# A nanobody against an internalin-like protein

The starting design was a nanobody (VHH) of 126 residues, modelled against the internalin-like protein (LPXTG motif) Lmo0331 homolog from Winogradskyella. Its three binding loops, the CDRs, lay across the target's strands and adjoining loops.

Target sequence, possibly one domain of the protein: MKKLFYSVVTLLIIACSSDDSSSDNNPPPPSTTTITDTNFEQALIDLGYDDTLNGSVLTSSIELVIDLIIDDKNISDLSGIQDFKNLYTLSANENSISSINVSSNTKLKFIFLDENNLNTINVQNLPMLEKLSLSNNNITAINVNSITTLQQLMIDGNTISQLNASTNTSLNILDTRNNNLSCIEVSSDQLSNIPSGWNKDDTTTYNTNCN

Starting nanobody: EVQLQASGGGLVQAGGSLRLSCAASGRPFNNLNMAWFRQAPGKEREFVTAINWDGGSTSYTDSVKGRFTISRDNAKNTVYLEMNSLKPEDTAVYYCATSYPSYLSDISNPDKYKYWGQGTQVTVSS

Predicted structure:
Amino acid sequence: MKKLFYSVVTLLIIACSSDDSSSDNNPPPPSTTTITDTNFEQALIDLGYDDTLNGSVLTSSIELVIDLIIDDKNISDLSGIQDFKNLYTLSANENSISSINVSSNTKLKFIFLDENNLNTINVQNLPMLEKLSLSNNNITAINVNSITTLQQLMIDGNTISQLNASTNTSLNILDTRNNNLSCIEVSSDQLSNIPSGWNKDDTTTYNTNCN
Amino acid sequence: EVQLQASGGGLVQAGGSLRLSCAASGRPFNNLNMAWFRQAPGKEREFVTAINWDGGSTSYTDSVKGRFTISRDNAKNTVYLEMNSLKPEDTAVYYCATSYPSYLSDISNPDKYKYWGQGTQVTVSS
Repeated sequence: MKKLFYSVVTLLIIACSSDDSSSDNNPPPPSTTTITDTNFEQALIDLGYDDTLNGSVLTSSIELVIDLIIDDKNISDLSGIQDFKNLYTLSANENSISSINVSSNTKLKFIFLDENNLNTINVQNLPMLEKLSLSNNNITAINVNSITTLQQLMIDGNTISQLNASTNTSLNILDTRNNNLSCIEVSSDQLSNIPSGWNKDDTTTYNTNCN
Repeated sequence: EVQLQASGGGLVQAGGSLRLSCAASGRPFNNLNMAWFRQAPGKEREFVTAINWDGGSTSYTDSVKGRFTISRDNAKNTVYLEMNSLKPEDTAVYYCATSYPSYLSDISNPDKYKYWGQGTQVTVSS
């Protein structure tokens, strides 16, 4: 009756008279992360992070993920991304994402969101960000002022009317073509030596003051 | 939409060298994996080499290690293949291809590459 021994240990731990109540010492139930987009959850299943389409994933299954590559998955909503606390790379190109909140993903180095429907993205809380690609979205404004680590910014094919790159002293790749952008604000040091990897429309100028 | 233009092929004697170029246009692909595949007459397309979107990680098929070098210039959206010590068995059409970031296990799989160049012929005579 081996099972009775084990059942007596677990069931009758109470009968073994220790006042260490098992309810007080039970681990909490595993946390879950809600995944509202069915296509996002299916992508997590395909990657082996989730097992069934039930609108959630165990947070422990995704919290250590370093690289999330979910391009071309018909995703419209990345709700749940906030629990990917160790994410370095987010690649979600060629989806239908109209908004995203990455303010909790403070380890992000690389964000690739080309060919989506974004109007804005807030990246100000991403101190490690090196590459940001937002080609062919509907972005109207973007603020990268706090991101001194930024090496590459692709914002071509948007509707941006203003850009300030004056604080991005490590920026060696920039593409601003196909926007409504008349001026890119730069530092005097940048103006003296525009990196060869910077691209703009002919009608766009670099200036230390774009007023 | 990306367009890839491969160039630099030609006829070369065994032991010679060639440099292939693959330029990307349409939109910038500085964040993309770039690869070379080749197809000899009557054979399946095979992986030759790739360079990751981060610019620092490279992979080579065994038959070209030490002879071929891939590099990239992200400012020009161009990848290069330096081919040295060429052998007759290197004769093939060489195709450049690109993909979004991928897992390492996928880098040699042609089905994971979305955009392909037309190819450039390399012929190595004995």

Numbering runs sequentially along each chain and follows no antibody scheme. All structures and binding effects described here were computed, and none was measured.

In CDR1, Arg27 formed salt bridges with target Asp114 and Glu115, while Asn31 rested on target Phe112 and hydrogen-bonded to target Ser133 and Gln152. In CDR2, Trp53 lay against target Phe110 and Phe112. In CDR3, Pro101 met target Ser91 and Phe112, and Tyr103 covered target Leu47 and Ile69. Binder Tyr100, Lys114 and Tyr115 gathered around target Glu94.

Each variant carried replacements in the binder and was compared with the template, meaning the best design up to that point.

## CDR1 and the acidic patch

With asparagine in place of Pro28 and serine in place of Asn30, the nanobody was predicted to bind more tightly. Asn30 had only grazed the target, whereas the shorter Ser30 made a hydrogen bond to target Gln152 and a backbone hydrogen bond with target Lys131. Asn28 kept proline's contact with target Met154 but not with Asp156. The new bonds may explain the gain, although neither replacement was tested alone. Both entered the template.

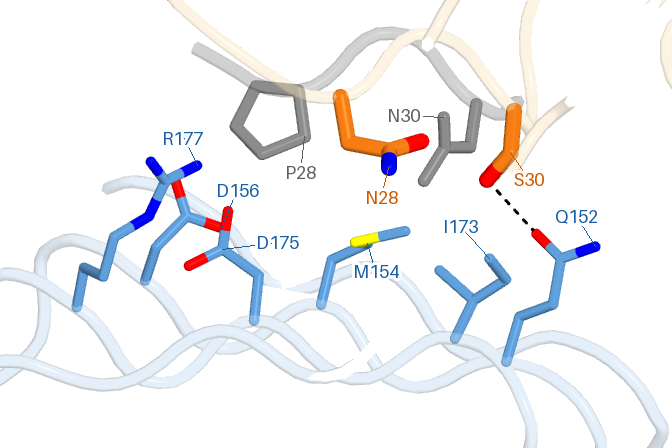
Serine in place of Asn30 and asparagine in place of Pro28, near target Gln152, Met154 and Asp156, with old side chains gray, new ones orange and target residues blue. Each close-up shows one of several predicted models, with close polar atoms joined by dashes; the text goes by what most predictions agree on, which may be fewer bonds.

Asparagine in place of Arg27, together with tyrosine in place of Pro101, sent computed binding far down. The variant could not be placed reliably on the target. A neutral amide cannot reproduce arginine's salt bridges, and tyrosine may have been too bulky for proline's seat on target Ser91 and Phe112.

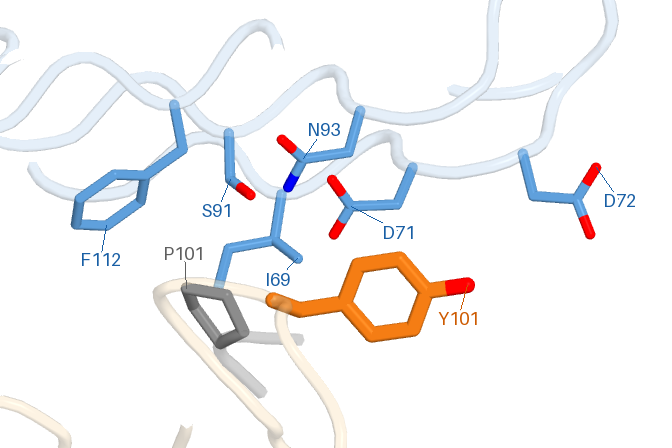
Tyrosine in place of Pro101, overlaid on the template's pose beside target Ile69, Ser91 and Phe112.

Arginine in place of Tyr100 raised predicted affinity. Tyrosine had lain against target Asp71, Asn93 and Glu94, hydrogen-bonding to the last. Arginine kept the Asn93 contact and formed salt bridges with target Glu94, Asp114 and Glu115, while binder Arg27 gave up its bridge to Glu115. A long, positively charged side chain apparently suited this cluster of carboxylates, and Arg100 was carried forward.

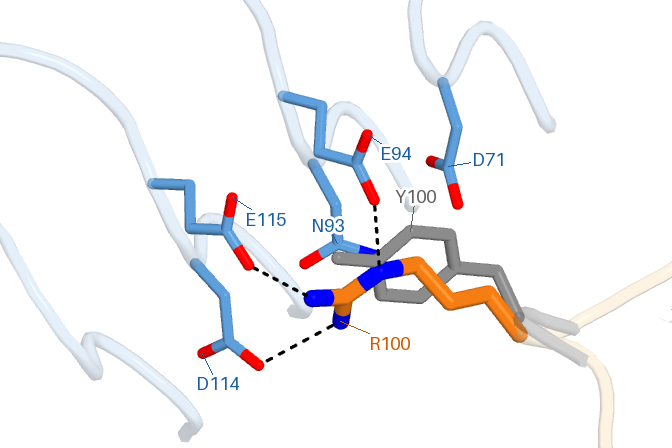
Arginine in place of Tyr100, with target Asn93, Glu94, Asp114 and Glu115.

## In and around the three loops

The variant with aspartate in place of Gly56 scored below the template. Neither residue held a steady contact with the target, so the contacts did not explain the loss.

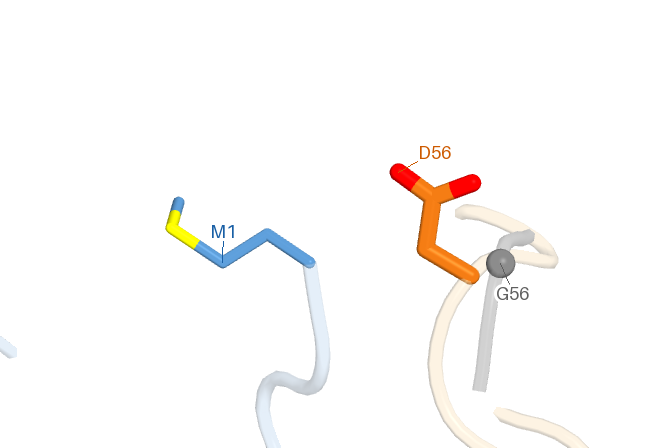
Aspartate in place of Gly56, with target Met1.

Serine in place of Asn31 and glycine in place of Ser102 had a strongly negative predicted effect. No dependable binding arrangement emerged. In the template, Asn31 touched target Phe112 and hydrogen-bonded to target Ser133, while Ser102 merely brushed target Ile69. Serine may have been too short to do asparagine's work, or glycine may have loosened CDR3.

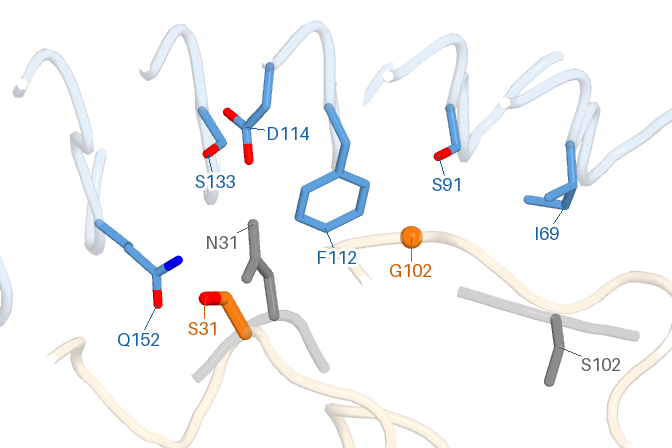
Serine in place of Asn31 and glycine in place of Ser102, with target Ile69, Phe112 and Ser133.

With glycine in place of Ser99, computed binding went up. Position 99 had no lasting target contact before or after, but its neighbour Arg100 moved toward target Asp71 and Asp72, forming a salt bridge with the latter and leaving target Asn93, Asp114 and Glu115. Glycine permits backbone angles that other residues disfavor, so it may have let the loop settle differently. Gly99 joined the template.

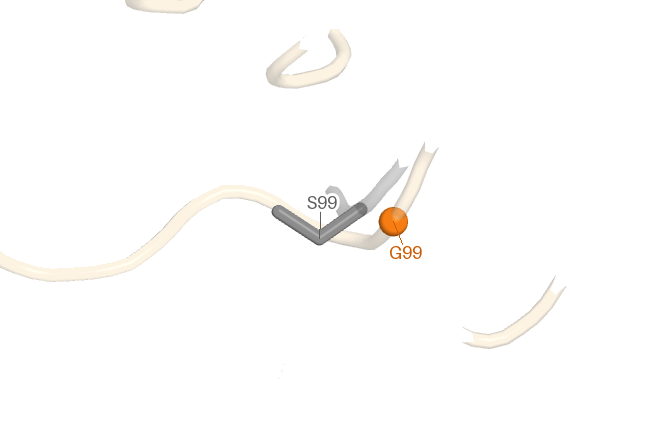
Glycine in place of Ser99, with no target residue near enough to be drawn.

Aspartate in place of Gly56, now on the Gly99 template, made predicted affinity fall steeply. The model found no convincing placement for the nanobody. Gly56 had no steady target contact to lose, so the cause again remained unclear.

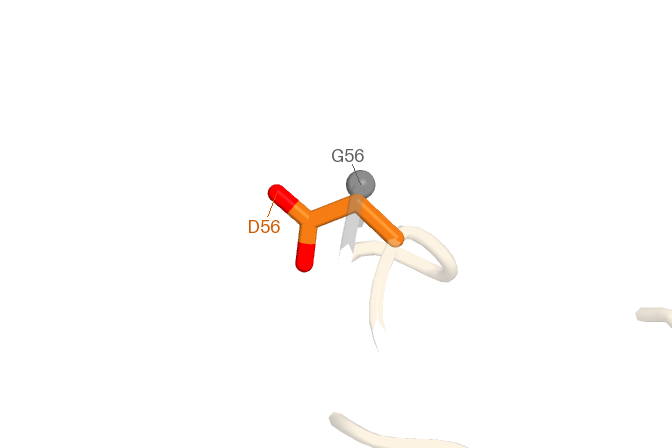
Aspartate in place of Gly56, with no target residue close enough to appear.

## CDR3 near target Ile69, and the neighbouring loops

A variant with tyrosine in place of Asn28 and aspartate in place of Tyr103 was predicted to bind much more weakly. Its position on the target was uncertain. Asn28 had made only glancing contacts, but Tyr103 had covered target Leu47 and Ile69 and hydrogen-bonded to the backbone of target Asp67 and Ile69. A short, charged aspartate was plausibly a poor match for that nonpolar surface, though the added bulk at position 28 could also have mattered.

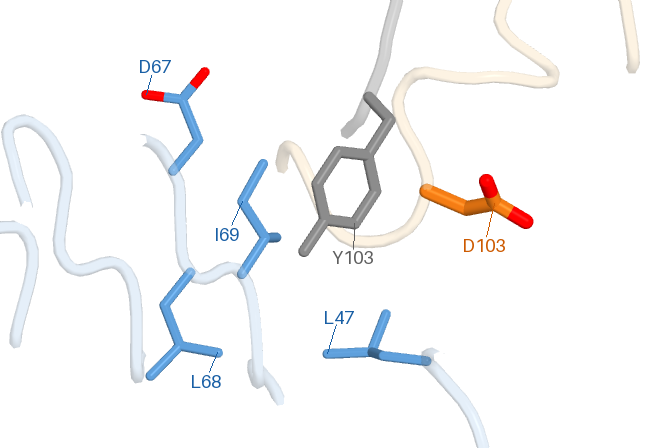
Aspartate in place of Tyr103, overlaid on the template's pose near target Leu47, Asp67 and Ile69.

Tyrosine in place of Ser102, combined with valine in place of Tyr103, scored far below the template. Neither new residue engaged the target steadily, and binder Pro101 lost its hold on target Ser91 and Phe112. An aromatic ring one position earlier thus did not stand in for Tyr103. Valine, though hydrophobic, probably lacked the reach, and it has no hydroxyl to offer.

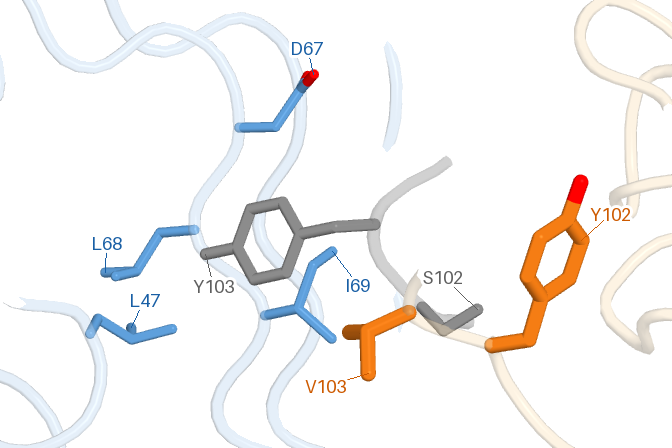
Tyrosine in place of Ser102 and valine in place of Tyr103, with target Leu47, Asp67 and Ile69.

With arginine in place of Asp54 and lysine in place of Ser102, computed binding dropped sharply. There was no trustworthy model of the complex. Asp54 had rested on target Phe110, and Ser102 had skimmed target Ile69. Both long, charged side chains were therefore introduced beside nonpolar residues, which suggests that positive charge has to be placed with care even on an acidic target.

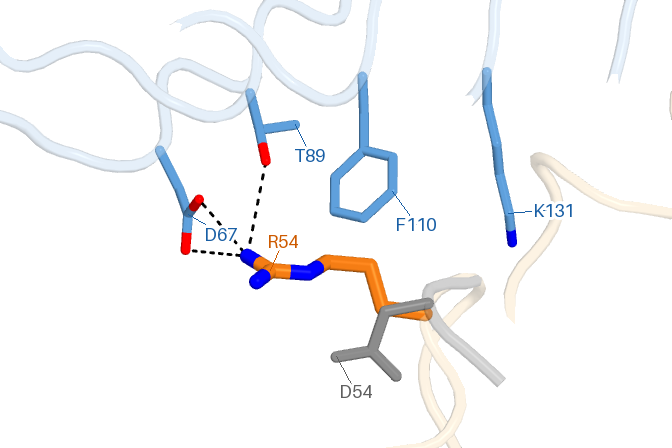
Arginine in place of Asp54, with target Asp67, Thr89, Phe110 and Lys131.

Phenylalanine in place of both Asn28 and Arg100 lowered predicted affinity greatly. The nanobody had no well-defined placement. Phenylalanine could not replace the salt bridges from Arg100 to target Asp72 and Glu94, nor donate a side-chain hydrogen bond. The ring at position 28 may also have crowded target Met154 and Ile173.

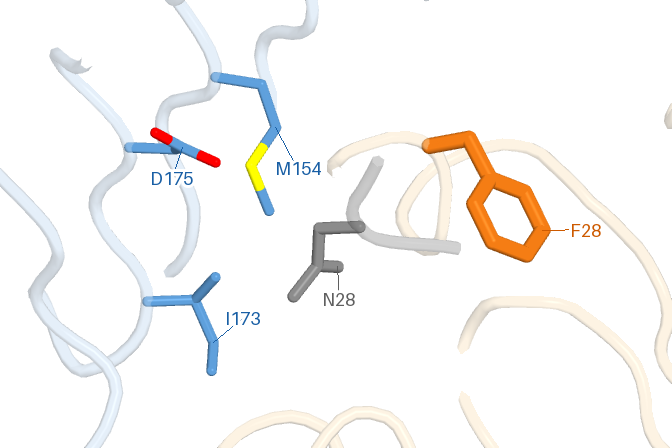
Phenylalanine in place of Asn28, overlaid on the template's pose beside target Met154, Ile173 and Asp175.

## CDR1 and CDR2 at the margins of the interface

Isoleucine in place of Phe29, methionine in place of Leu32 and aspartate in place of Gly56 together had a positive predicted effect. None of these positions touched the target steadily, before or after. Elsewhere, binder Arg27 gained a hydrogen bond to target Ser135 and binder Asn28 settled against target Ile173, although binder Asp54 came close to the like-charged target Glu130. Binder Arg100 left target Asp71 and Asp72 and was again bridged to Glu94, Asp114 and Glu115.

The benefit was probably indirect, arising from loop shape. Asp56 had twice been unfavorable alone, so either its effect depended on its surroundings or the other replacements outweighed it. All three passed into the template.

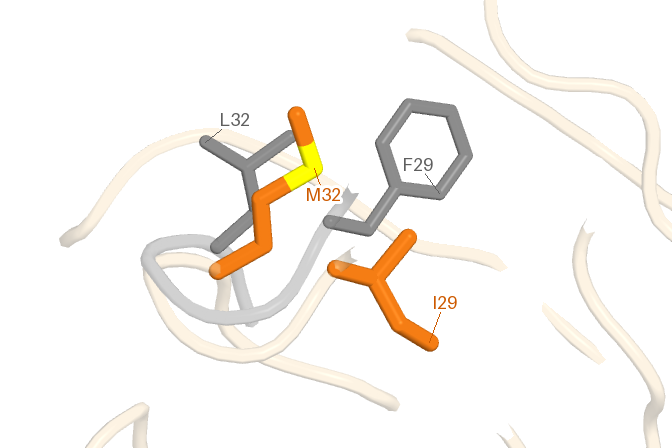
Isoleucine in place of Phe29 and methionine in place of Leu32, with no target residue near enough to be shown.

Glutamate in place of Asp54 and leucine in place of Ser102 left computed binding about the same. The longer Glu54 stayed on target Phe110 and reached target Lys109 for a salt bridge, while Leu102, like serine, only grazed target Ile69. Binder Arg100 traded its bridges to target Asp114 and Glu115 for one to Asp72. Gains and losses may have cancelled, and the template was kept.

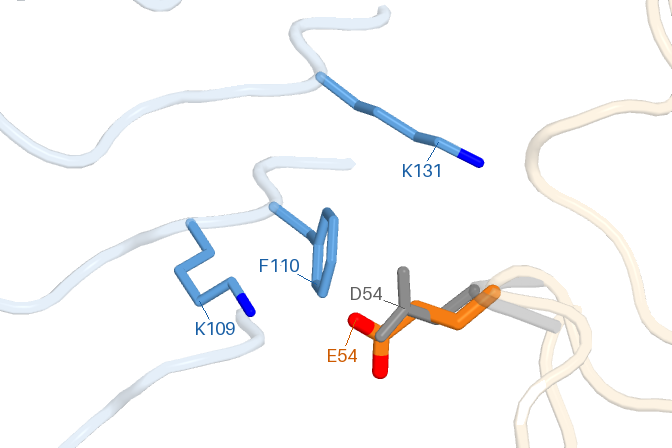
Glutamate in place of Asp54, with target Lys109, Phe110 and Lys131.

## The middle of CDR3 and the target's phenylalanines

With lysine in place of Arg100 and leucine in place of Pro101, the nanobody was predicted to bind far more weakly. It shifted on the target. Lys100 made none of arginine's salt bridges, and Leu101 only skimmed target Ile69 and Asp71, where proline had fitted against Ile69, Ser91 and Phe112. Keeping the positive charge was not enough in this pair, perhaps because leucine displaced the loop or because lysine lacks arginine's broad hydrogen-bonding group.

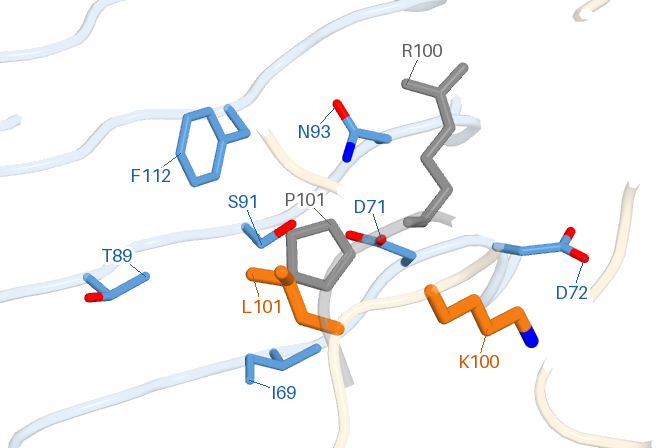
Lysine in place of Arg100 and leucine in place of Pro101, with target Ile69, Asp71, Asp72, Ser91 and Phe112.

A variant with leucine in place of Asp54 and glutamine in place of both Pro101 and Lys114 scored far below the template. Leu54 still lay on target Phe110, and position 114 had no steady contact in either form. Gln101 retained only a light touch on target Ile69, and binder Asn28, Ser30 and Trp53 also lost contacts. The loss of proline's close fit seemed the likeliest cause, though it was not isolated.

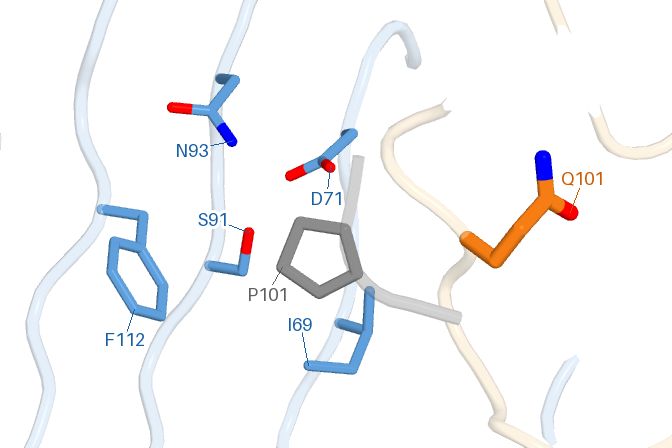
Glutamine in place of Pro101, with target Ile69, Ser91 and Phe112.

For glycine in place of Asp54 and glutamate in place of Arg100, the predicted effect was large and negative. No reliable complex was obtained. In the template's arrangement, Glu100 would have faced target Glu94, Asp114 and Glu115, probably turning attraction into repulsion. Glycine also left no side chain to meet target Phe110.

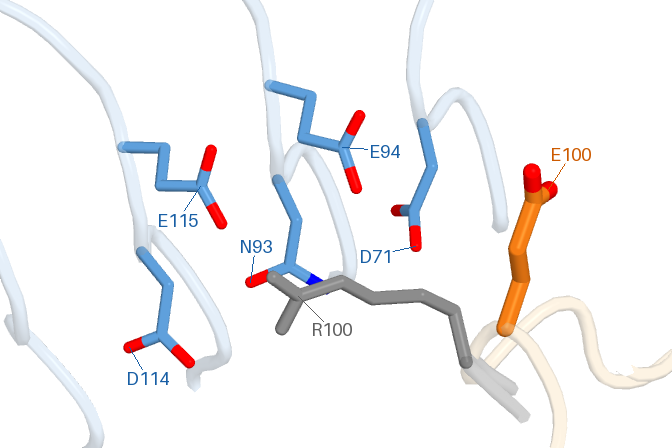
Glutamate in place of Arg100, overlaid on the template's pose near target Glu94, Asp114 and Glu115.

Proline in place of Asp54, tyrosine in place of Arg100 and alanine in place of Pro101 left predicted affinity essentially unchanged. Tyr100 spread across the acidic patch and hydrogen-bonded to target Asp114 and Glu115, while Pro54 and Ala101 made only faint contacts. CDR1 exchanged several partners, with Arg27 regaining its salt bridge to target Glu115. These polar contacts may have offset the lost packing, and alanine was presumably small enough for proline's space. The variant was not adopted.

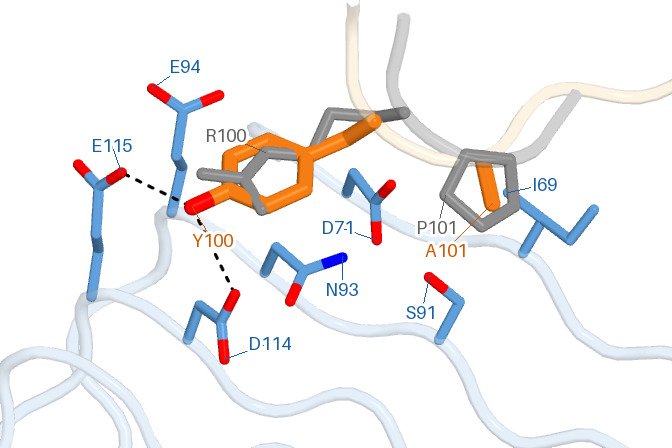
Tyrosine in place of Arg100 and alanine in place of Pro101, with target Ile69, Ser91, Glu94, Asp114 and Glu115.

With tyrosine in place of Asn31, asparagine in place of Asp54 and isoleucine in place of Pro101, computed binding went down steeply. The nanobody's position could not be established. Asn31 and Pro101 had both leaned on target Phe112, so larger side chains may have crowded that site and disrupted the hydrogen bond to target Ser133.

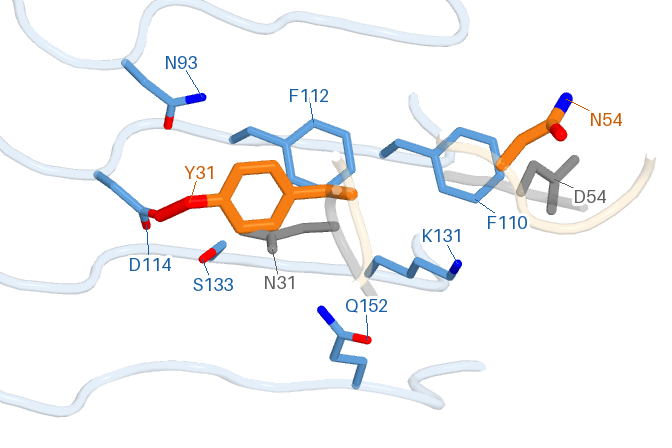
Tyrosine in place of Asn31 and asparagine in place of Asp54, with target Phe110, Phe112 and Ser133.

## The whole interface

The best design was the template carrying Asn28, Ile29, Ser30, Met32, Asp56, Gly99 and Arg100. It was predicted to bind far more tightly than the starting nanobody, and its interface was modelled with confidence.

Final nanobody: EVQLQASGGGLVQAGGSLRLSCAASGRNISNMNMAWFRQAPGKEREFVTAINWDGDSTSYTDSVKGRFTISRDNAKNTVYLEMNSLKPEDTAVYYCATGRPSYLSDISNPDKYKYWGQGTQVTVSS

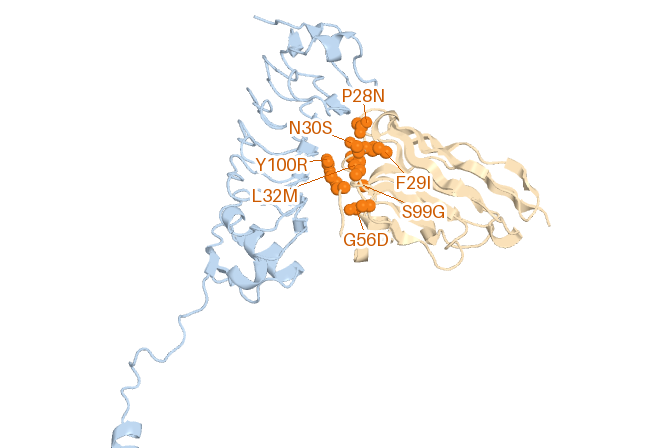
The whole final complex, with the target pale blue, the binder pale orange and the side chains that differ from the start as orange spheres.

The predictions favored long hydrogen-bond donors facing the target's acidic patch. Arginine at binder position 100 reached target Glu94, Asp114 and Glu115 and scored above tyrosine in a direct comparison, although tyrosine was tolerated in one later combination. Binder Arg27 complemented it by bridging target Asp114 and Asp156.

On the nonpolar surface, the favored designs kept a compact residue at binder position 101, with proline fitting against target Ile69, Ser91 and Phe112. They also kept aromatic side chains nearby: binder Tyr103 on target Leu47 and Ile69, and binder Trp53, which was never replaced, on target Phe110 and Phe112. Small polar residues suited the middle of CDR1, where Ser30 and Asn31 hydrogen-bonded to target Gln152 and Ser133, respectively. Positions without direct contacts also mattered, most clearly binder Gly99, whereas positions 54 and 102 accepted some variation.

The predictions argued against bulky residues at binder position 101, a negative charge at 100, and giving up Arg27, Asn31 or Tyr103. Each of those warnings came from variants with several replacements, so the share belonging to any single position remained an inference.